# Mutating a minibinder against a Bacteroidota pentapeptide repeat protein

The target, a pentapeptide repeat-containing protein from Bacteroidota: METIRQIRLNSECVVITAQQVMLSDSTFNDVNMSNISISDANLSDLKIEGAQLGGAVFQNIGMCPPDHPMYDPNAEQRPLHFEHCDLHKSKFIECDLRGVEIANCNIEGLTINGKLISDLLQNNS

The starting binder, 63 residues long: GSMSEKEIKELLEEVRIHLQLGVQGSKIVLDQFKKMSPEQQKEFKEMVKEAREEVKAEKAAAQ

A model of the two together, with the target as the first chain:
């Protein structure tokens, strides 16, 4: 690995295409990154604060499955953390939600497999 | 099917780059892997396991 190249963008309109690069420790502030695409990336320890994230799609997030040649049985996806987020009407489909905690959240209208959770909590608490 | 020895070596180099970047689960790598014979797949998995240990050792030696 040669010298770390610095890229400084200020008040510009650019489109970035990046392939097989190390972008660790990069910062983005006051940016419009709508409609970006990120694939085949290590985004471990990503921090996004104060962002408009409407319409974002997250697919195939996690460590690769056993049928992938790069599968590592010792690798573990560390938990995600969402705090003070507007996630109303969001969808989680075919996700591994073991051990997920939902606390101090507005769960009005929240369903799991079609069952209204607020009803279940009132009836089974 | 099967892949040529050259193609397999090129794919392993691609995997080594991904391991150096800390990236896993590439769809392109998976698609190419599926073109290998069962015997090639078994050998390739061992080559990736060895490459992972080599990259881990390289990172440890660097810092």
């Amino acid at each position: 690995m040669e010298t770390i190249r610095q890229i400084r963008l200020n008040s510009e309109c650019v489109v970035i295409t990046a392939q097989q690069v190390m972008l660790s420790d990069s910062t983005f502030n006051d940016v419009n990154m709508s409609n970006i695409s990120i694939s085949d990336a290590n985004l471990s320890d990503l921090k996004i604060e104060g962002a408009q994230l409407g319409g974002a799609v997250f697919q195939n997030i996690g460590m690769c499955p056993p049928d992938h040649p790069m599968y590592d049985p010792n690798a573990e996806q560390r938990p995600l953390h969402f705090e003070h987020c507007d996630l109303h009407k969001s969808k989680f489909i075919e996700c591994d939600l073991r051990g997920v905690e939902i606390a101090n959240c507005n769960i009005e209208g929240l369903t799991i497999n079609g069952k209204l959770i607020s009803d279940l909590l009132q009836n089974n608490s | 099917g099967s892949m040529s020895e050259k193609e397999i070596k090129e794919l392993l180099e691609e995997v080594r780059i991904h391991l150096q970047l800390g990236v896993q689960g590439s769809k392109i790598v998976l698609d190419q892997f599926k073109k290998m014979s069962p015997e090639q797949q078994k050998e390739f998995k061992e080559m990736v396991k060895e490459a992972r240990e080599e990259v881990k050792a390289e990172k440890a030696a660097a810092q």

The site is made of target loops: Gln20 to Met22, Asp40 to Asn42, and a longer stretch from Gly62 to Asp72. The binder meets them with three helices and the loop joining the first two. Every structure and binding change here is a computer prediction, not a lab measurement.

Each variant is built on the baseline, the best design so far, and compared with it. Mutations are always in the binder.

## G22M + S26Y + F33L

The binder's loop residues Gly22 and Ser26 make backbone hydrogen bonds to the target's Asn42 and His68, while Phe33 in helix 2 rests on target Pro69. Introduce G22M + S26Y + F33L and what you get is a large decline in predicted binding.

The variant has no reliable placement on the target. Two bulky side chains may crowd the loop, and leucine lacks the flat aromatic face that suits a proline ring.

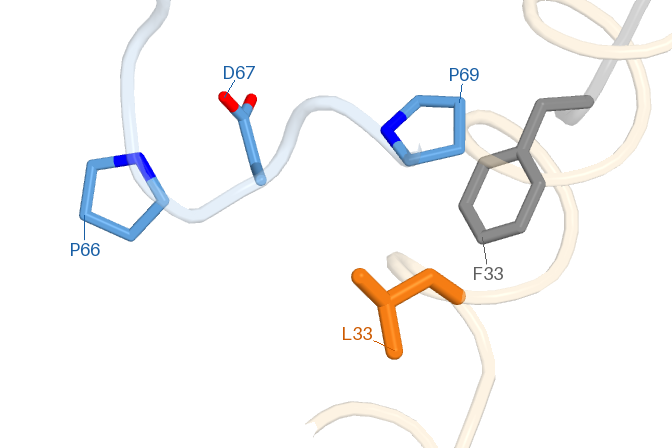
F33L near target Pro66, Asp67 and Pro69, with the variant laid onto the baseline's pose, the old side chain gray, the new one orange and the target blue. Dashes in these pictures mark polar contacts in a single prediction; the text follows the consensus of the predictions, so the two can differ.

## L21F + V23T + R52Y

Binder Leu21, at the end of helix 1, covers target Gln20, Val21 and Met22, and loop residue Val23 touches target Asp40 and Ala41. Arg52 in helix 3 forms a salt bridge with target Asp72 and a hydrogen bond to the Met70 backbone. If these mutations are made, binding is likely to be poorer.

Phe21 keeps all three neighbors, but Thr23 holds only Ala41 and Tyr52 finds no lasting partner. The lost charge pair is a plausible cause.

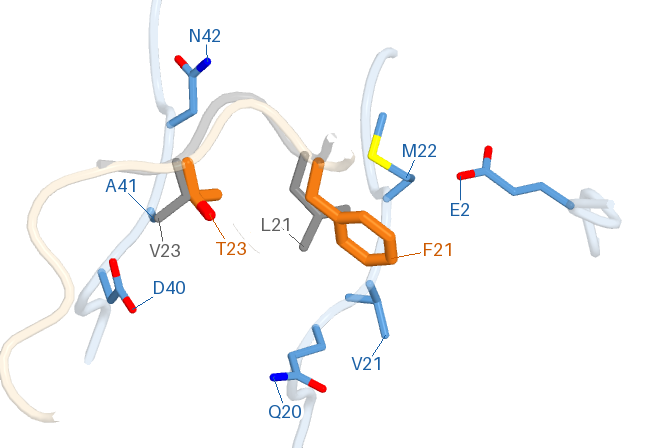
L21F and V23T beside target Gln20 to Met22 and Asp40 to Asn42.

## L21Q + V29Q + R52K

Along with Leu21 and Arg52, this variant changes Val29, which sits in helix 2 against target His68. Relative to the baseline, predicted binding deteriorates.

Gln29 still meets His68, but Gln21 loses target Val21, and Lys52 only grazes Met70 and Tyr71. Binder Lys34 gains a salt bridge to target Asp67, while Glu14 and Val48 lose their target contacts. Positive charge alone seems insufficient at position 52, perhaps because lysine lacks arginine's reach and multiple hydrogen bond donors.

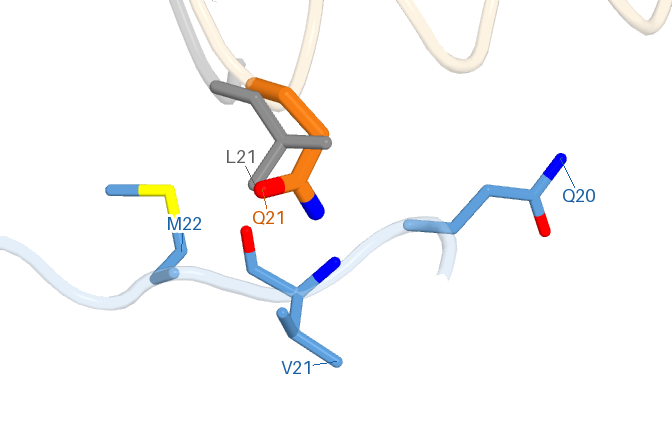
L21Q beside target Gln20, Val21 and Met22.

## L21R + G22L + F44Y

Leu21 and Gly22 face the target's Gln20 loop and Asn42, and Phe44 in helix 3 lies against target Pro69. The sequence containing these mutations is predicted to bind far more loosely.

No dependable complex emerges. Leucine may strain a turn suited to glycine, or the added charge and hydroxyl may fit poorly against nonpolar surface.

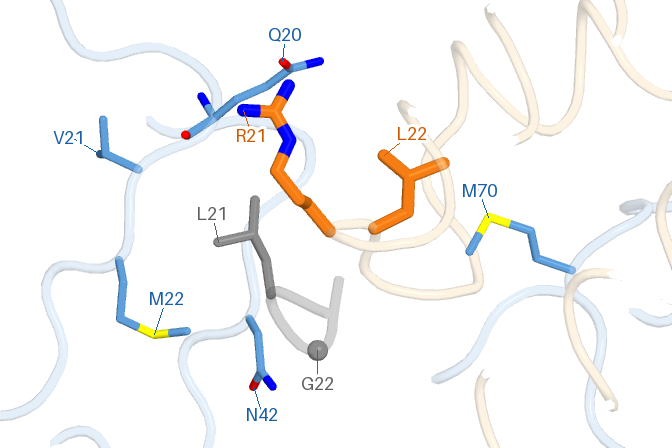
L21R and G22L near target Gln20 to Met22, Asn42 and Met70, with the variant laid onto the baseline's pose.

## V15Y + L21F + V48N

Val15 in helix 1 and Val48 in helix 3 both touch target Met70, and Leu21 covers the Gln20 loop. Make these three changes and you get a steep drop in predicted binding.

The binder's position becomes uncertain. Methionine favors snug hydrophobic surroundings, which a much larger neighbor and a polar one could spoil.

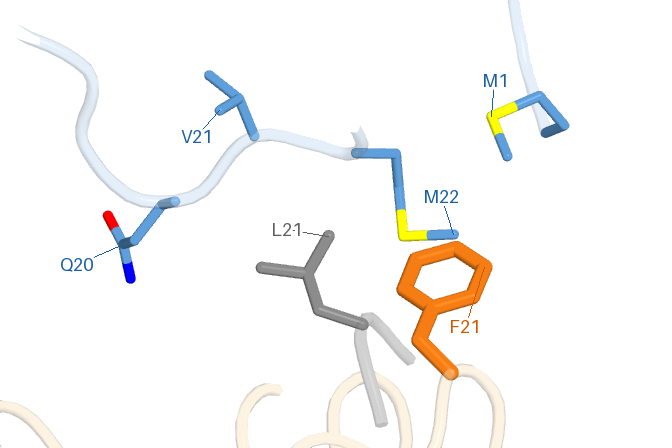
L21F with target Met1, Gln20, Val21 and Met22.

## E14R + V48S + R52L

Glu14 in helix 1 hydrogen bonds to target Gln20, while Val48 and Arg52 hold target Met70 and Asp72. With these mutations, binding is likely to be poorer.

Arg14 merely brushes target Asp40, Ser48 hardly reaches Pro69, and Leu52 has no stable contact. Binder Lys45 picks up Pro69, but His18 leaves Met70. Thinner packing around the methionine and the missing polar bonds could both contribute.

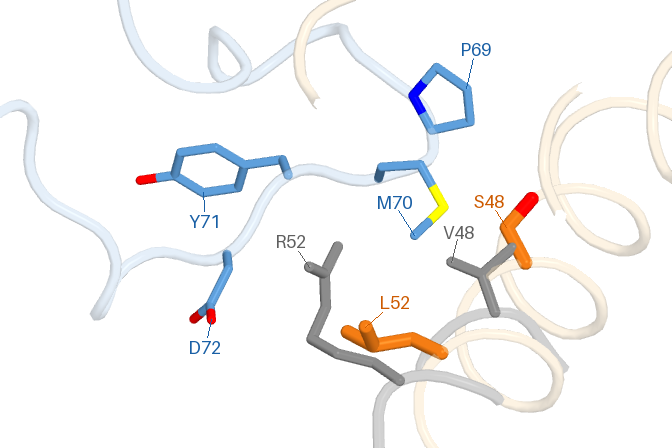
R52L and V48S near target Pro69, Met70, Tyr71 and Asp72.

## L21A + F33L + R52I

Leu21, Phe33 and Arg52 contact the target's Gln20 loop, Pro69 and Asp72, respectively. Against the baseline, predicted binding deteriorates sharply.

The model cannot dock this variant with confidence. All three side chains shrink and isoleucine cannot form a salt bridge, so several anchors probably weaken together.

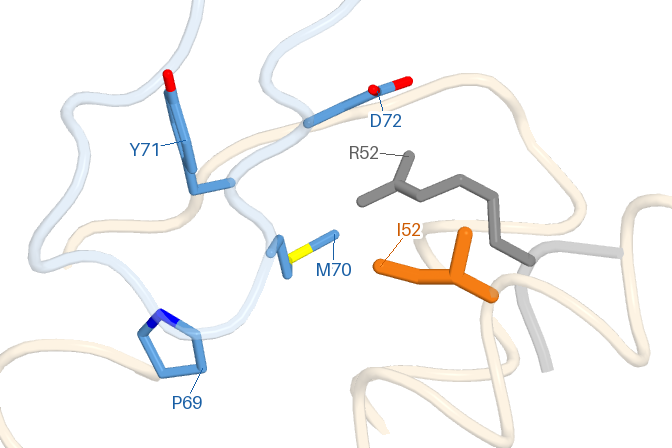
R52I near target Pro69, Met70, Tyr71 and Asp72.

## E14D + L21M + F44H

Glu14 and Leu21 share target Gln20, and Phe44 leans on target Pro69. This sequence is predicted to bind more loosely.

Asp14 keeps the hydrogen bond and Met21 keeps leucine's contacts. His44, however, scarcely meets Pro69, and binder Val48 slips off Met70. The smaller, more polar ring is the likeliest culprit.

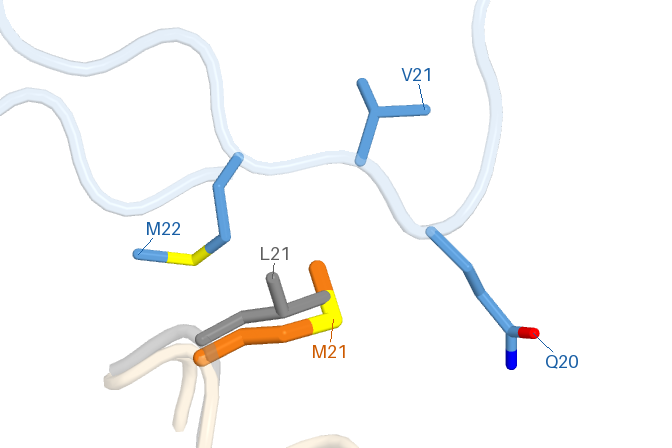
L21M beside target Gln20, Val21 and Met22.

## I17L + L19M + F44M

In helix 1, Ile17 touches target Gln20 and Leu19 touches target Met70, while Phe44 adjoins Pro69. Introduce these swaps and the result is a decline in predicted binding.

Leu17 and Met19 keep their partners, but Met44 has none, and Val48 again loses Met70. Being hydrophobic may not be enough at position 44, where a rigid ring could help seat helix 3.

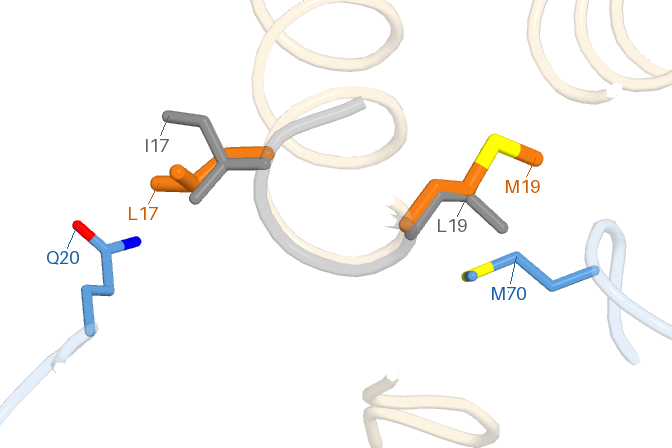
I17L and L19M with target Gln20 and Met70.

## G22E + L30Q + F33R

Gly22 bonds to target Asn42, and helix 2 residues Leu30 and Phe33 lie against target His68 and Pro69. If all three are mutated, binding is expected to be poorer.

Glu22 retains the backbone bond, so glycine is not required for it. Gln30 and Arg33 keep the old contacts and add hydrogen bonds to target Asp67, while Val48 loses Met70. Exposed hydrogen bonds compete with water and may not repay the loss of hydrophobic side chains.

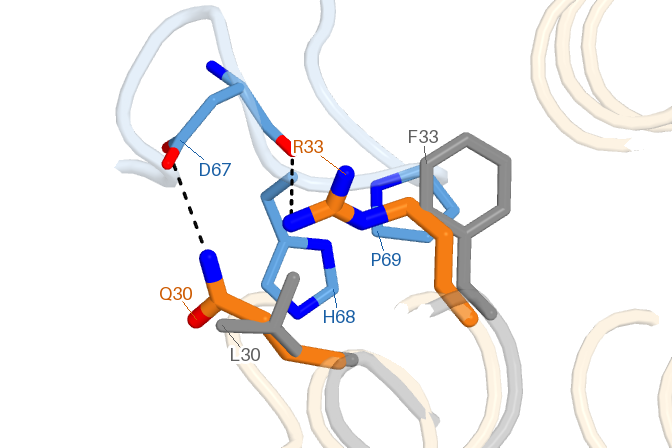
L30Q and F33R beside target Asp67, His68 and Pro69.

## E14L + L21N + Q24N

Glu14 and Leu21 engage the target's Gln20 loop, and Gln24 in the binder's loop touches target Cys64. Relative to the baseline, predicted binding stays about the same, and the mutations are not kept.

Leu14 only skims Gln20, Asn21 holds just Met22, and Asn24 shifts to Met63. The contacts around Gln20 therefore look fairly dispensable, unless Asn24 is compensating.

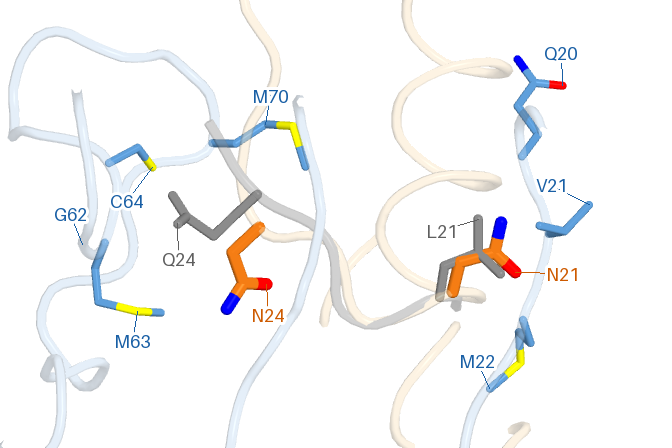
L21N and Q24N near target Gln20 to Met22, Gly62 to Cys64 and Met70.

## L21R + F33Y + F44I

Leu21 covers the Gln20 loop, while Phe33 and Phe44 flank target Pro69. The sequence with these mutations is predicted to bind more loosely.

No trustworthy pose is available to explain why. Altering both rings beside Pro69 is one possibility, though Arg21 cannot be ruled out.

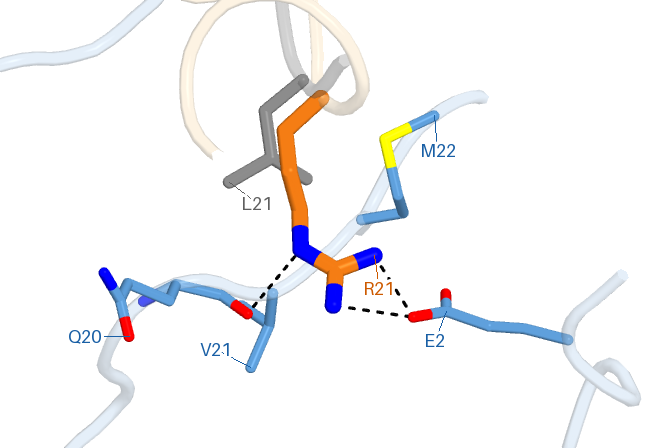
L21R with target Glu2, Gln20, Val21 and Met22.

## L19Y + Q24D + S26N

Leu19 touches target Met70, Gln24 touches target Cys64, and Ser26 bonds through the backbone to target His68. Introduce this trio and what you get is an improvement in predicted binding. It becomes the new baseline.

Tyr19 stays on Met70, and Asp24 now touches both Cys64 and Met70. Asn26 keeps the His68 bond and adds packing and a hydrogen bond with target Asp40. Binder Lys34 pairs with target Asp67, although Arg52 loses its Met70 bond. An aromatic ring suits methionine, and short polar side chains suit turns, so any of the three may help.

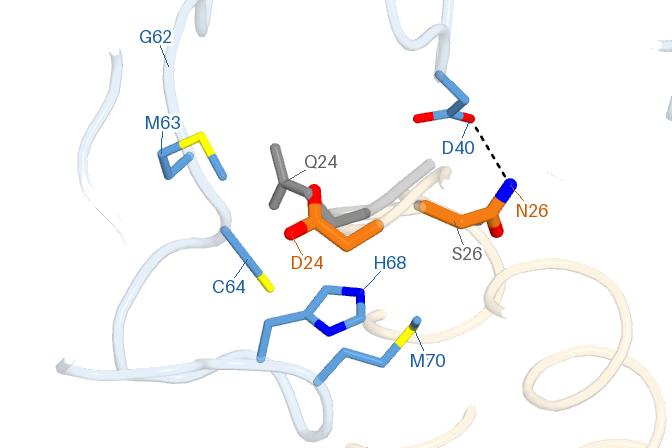
Q24D and S26N among target Asp40, Gly62 to Cys64, His68 and Met70.

## L21Y + K27P + L30R

In this baseline, Leu21 still covers the Gln20 loop. Lys27, at the start of helix 2, makes a backbone hydrogen bond to target Asp40, and Leu30 touches target Asp67 and His68. With these mutations, binding is likely to be far poorer.

Tyr21 and Arg30 keep the same neighbors, but Pro27 loses contact. Proline has no backbone NH to donate, which suggests that the bond to Asp40 matters.

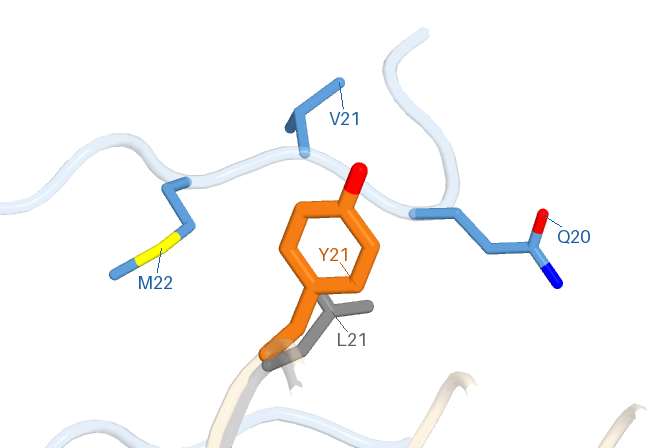
L21Y beside target Gln20, Val21 and Met22.

## D24Y + N26P + Q63K

Asp24 touches target Cys64 and Met70, Asn26 bonds to target Asp40 and His68, and the binder's terminal Gln63 has no regular partner. Predicted binding persists essentially unchanged, so the baseline stays.

Tyr24 makes only glancing contacts, and Lys63 no steady ones. Pro26 packs against Asp40 and Met70, and the His68 backbone bond survives, presumably through the carbonyl. Binder Gly25 adds another bond to His68, perhaps offsetting the lost Asp40 hydrogen bond and Asp67 salt bridge.

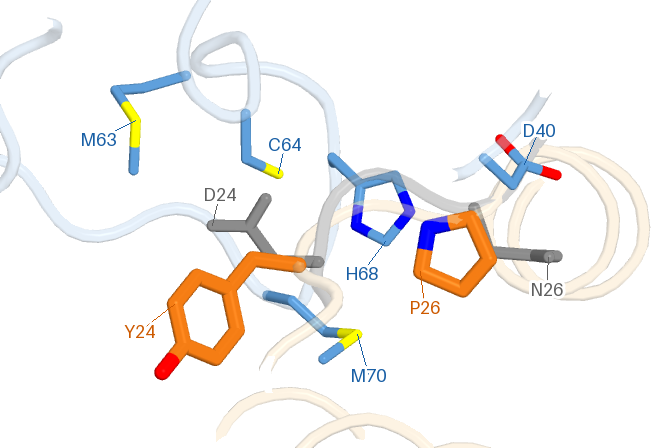
N26P and D24Y near target Asp40, Met63, Cys64, His68 and Met70.

## H18T + K42A + K56R

His18 in helix 1 touches target Met70, while Lys42 and Lys56 in helix 3 have no consistent target contact. The sequence containing these mutations is predicted to bind more tightly, and it becomes the baseline.

Thr18 stays against Met70, Ala42 remains out of contact, and Arg56 forms a salt bridge with target Asp72. Binder Tyr19 and Asp24 gain hydrogen bonds to the backbones of target Met70 and Cys64, while Asn26 loses its hydrogen bond to Asp40. The second arginine on Asp72 is an appealing explanation, but the smaller Thr18 may also let the loops settle.

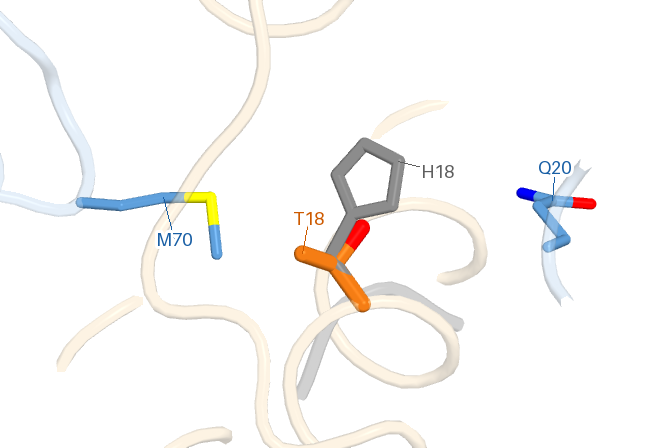
H18T with target Gln20 and Met70.

## What this target wants

The best design carries H18T + L19Y + Q24D + S26N + K42A + K56R. It has a confidently modelled interface and is predicted to bind far better than the start.

Its sequence: GSMSEKEIKELLEEVRITYQLGVDGNKIVLDQFKKMSPEQQAEFKEMVKEAREEVRAEKAAAQ

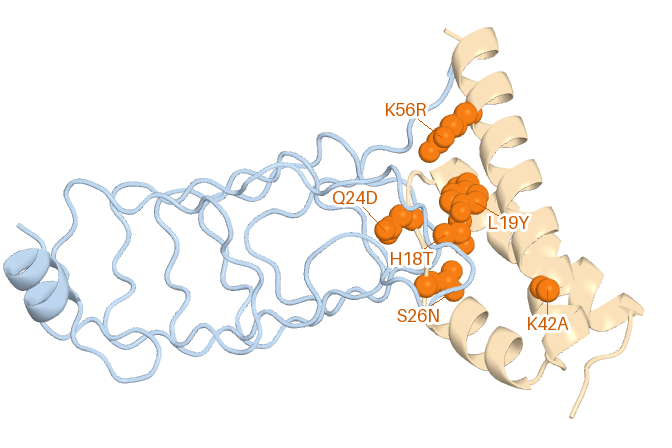
The whole final complex, with the target pale blue, the binder pale orange and side chains that differ from the start as orange spheres.

Since the mutations came in threes, no preference is isolated, but the predictions favor a largely hydrophobic cradle for the target's His68, Pro69 and Met70. Binder Val15, Thr18, Tyr19, Val29 and Val48 surround Met70, Val29 and Leu30 meet His68, and Phe33 and Phe44 flank Pro69. Every variant replacing either phenylalanine or Val48 is predicted to bind worse.

They also favor arginine at binder positions 52 and 56, facing target Asp72, and a binder loop that offers backbone hydrogen bonds: Gly22 to Asn42, Asn26 to His68 and Lys27 to Asp40. Short polar residues fit at 24 and 26, while Glu14 and Leu21, by target Gln20, appear more negotiable.

The changes to avoid, on these predictions, are polar replacements for the cradle's valines, leucine and phenylalanines, any substitute for Arg52, larger residues at 22, and proline at 27.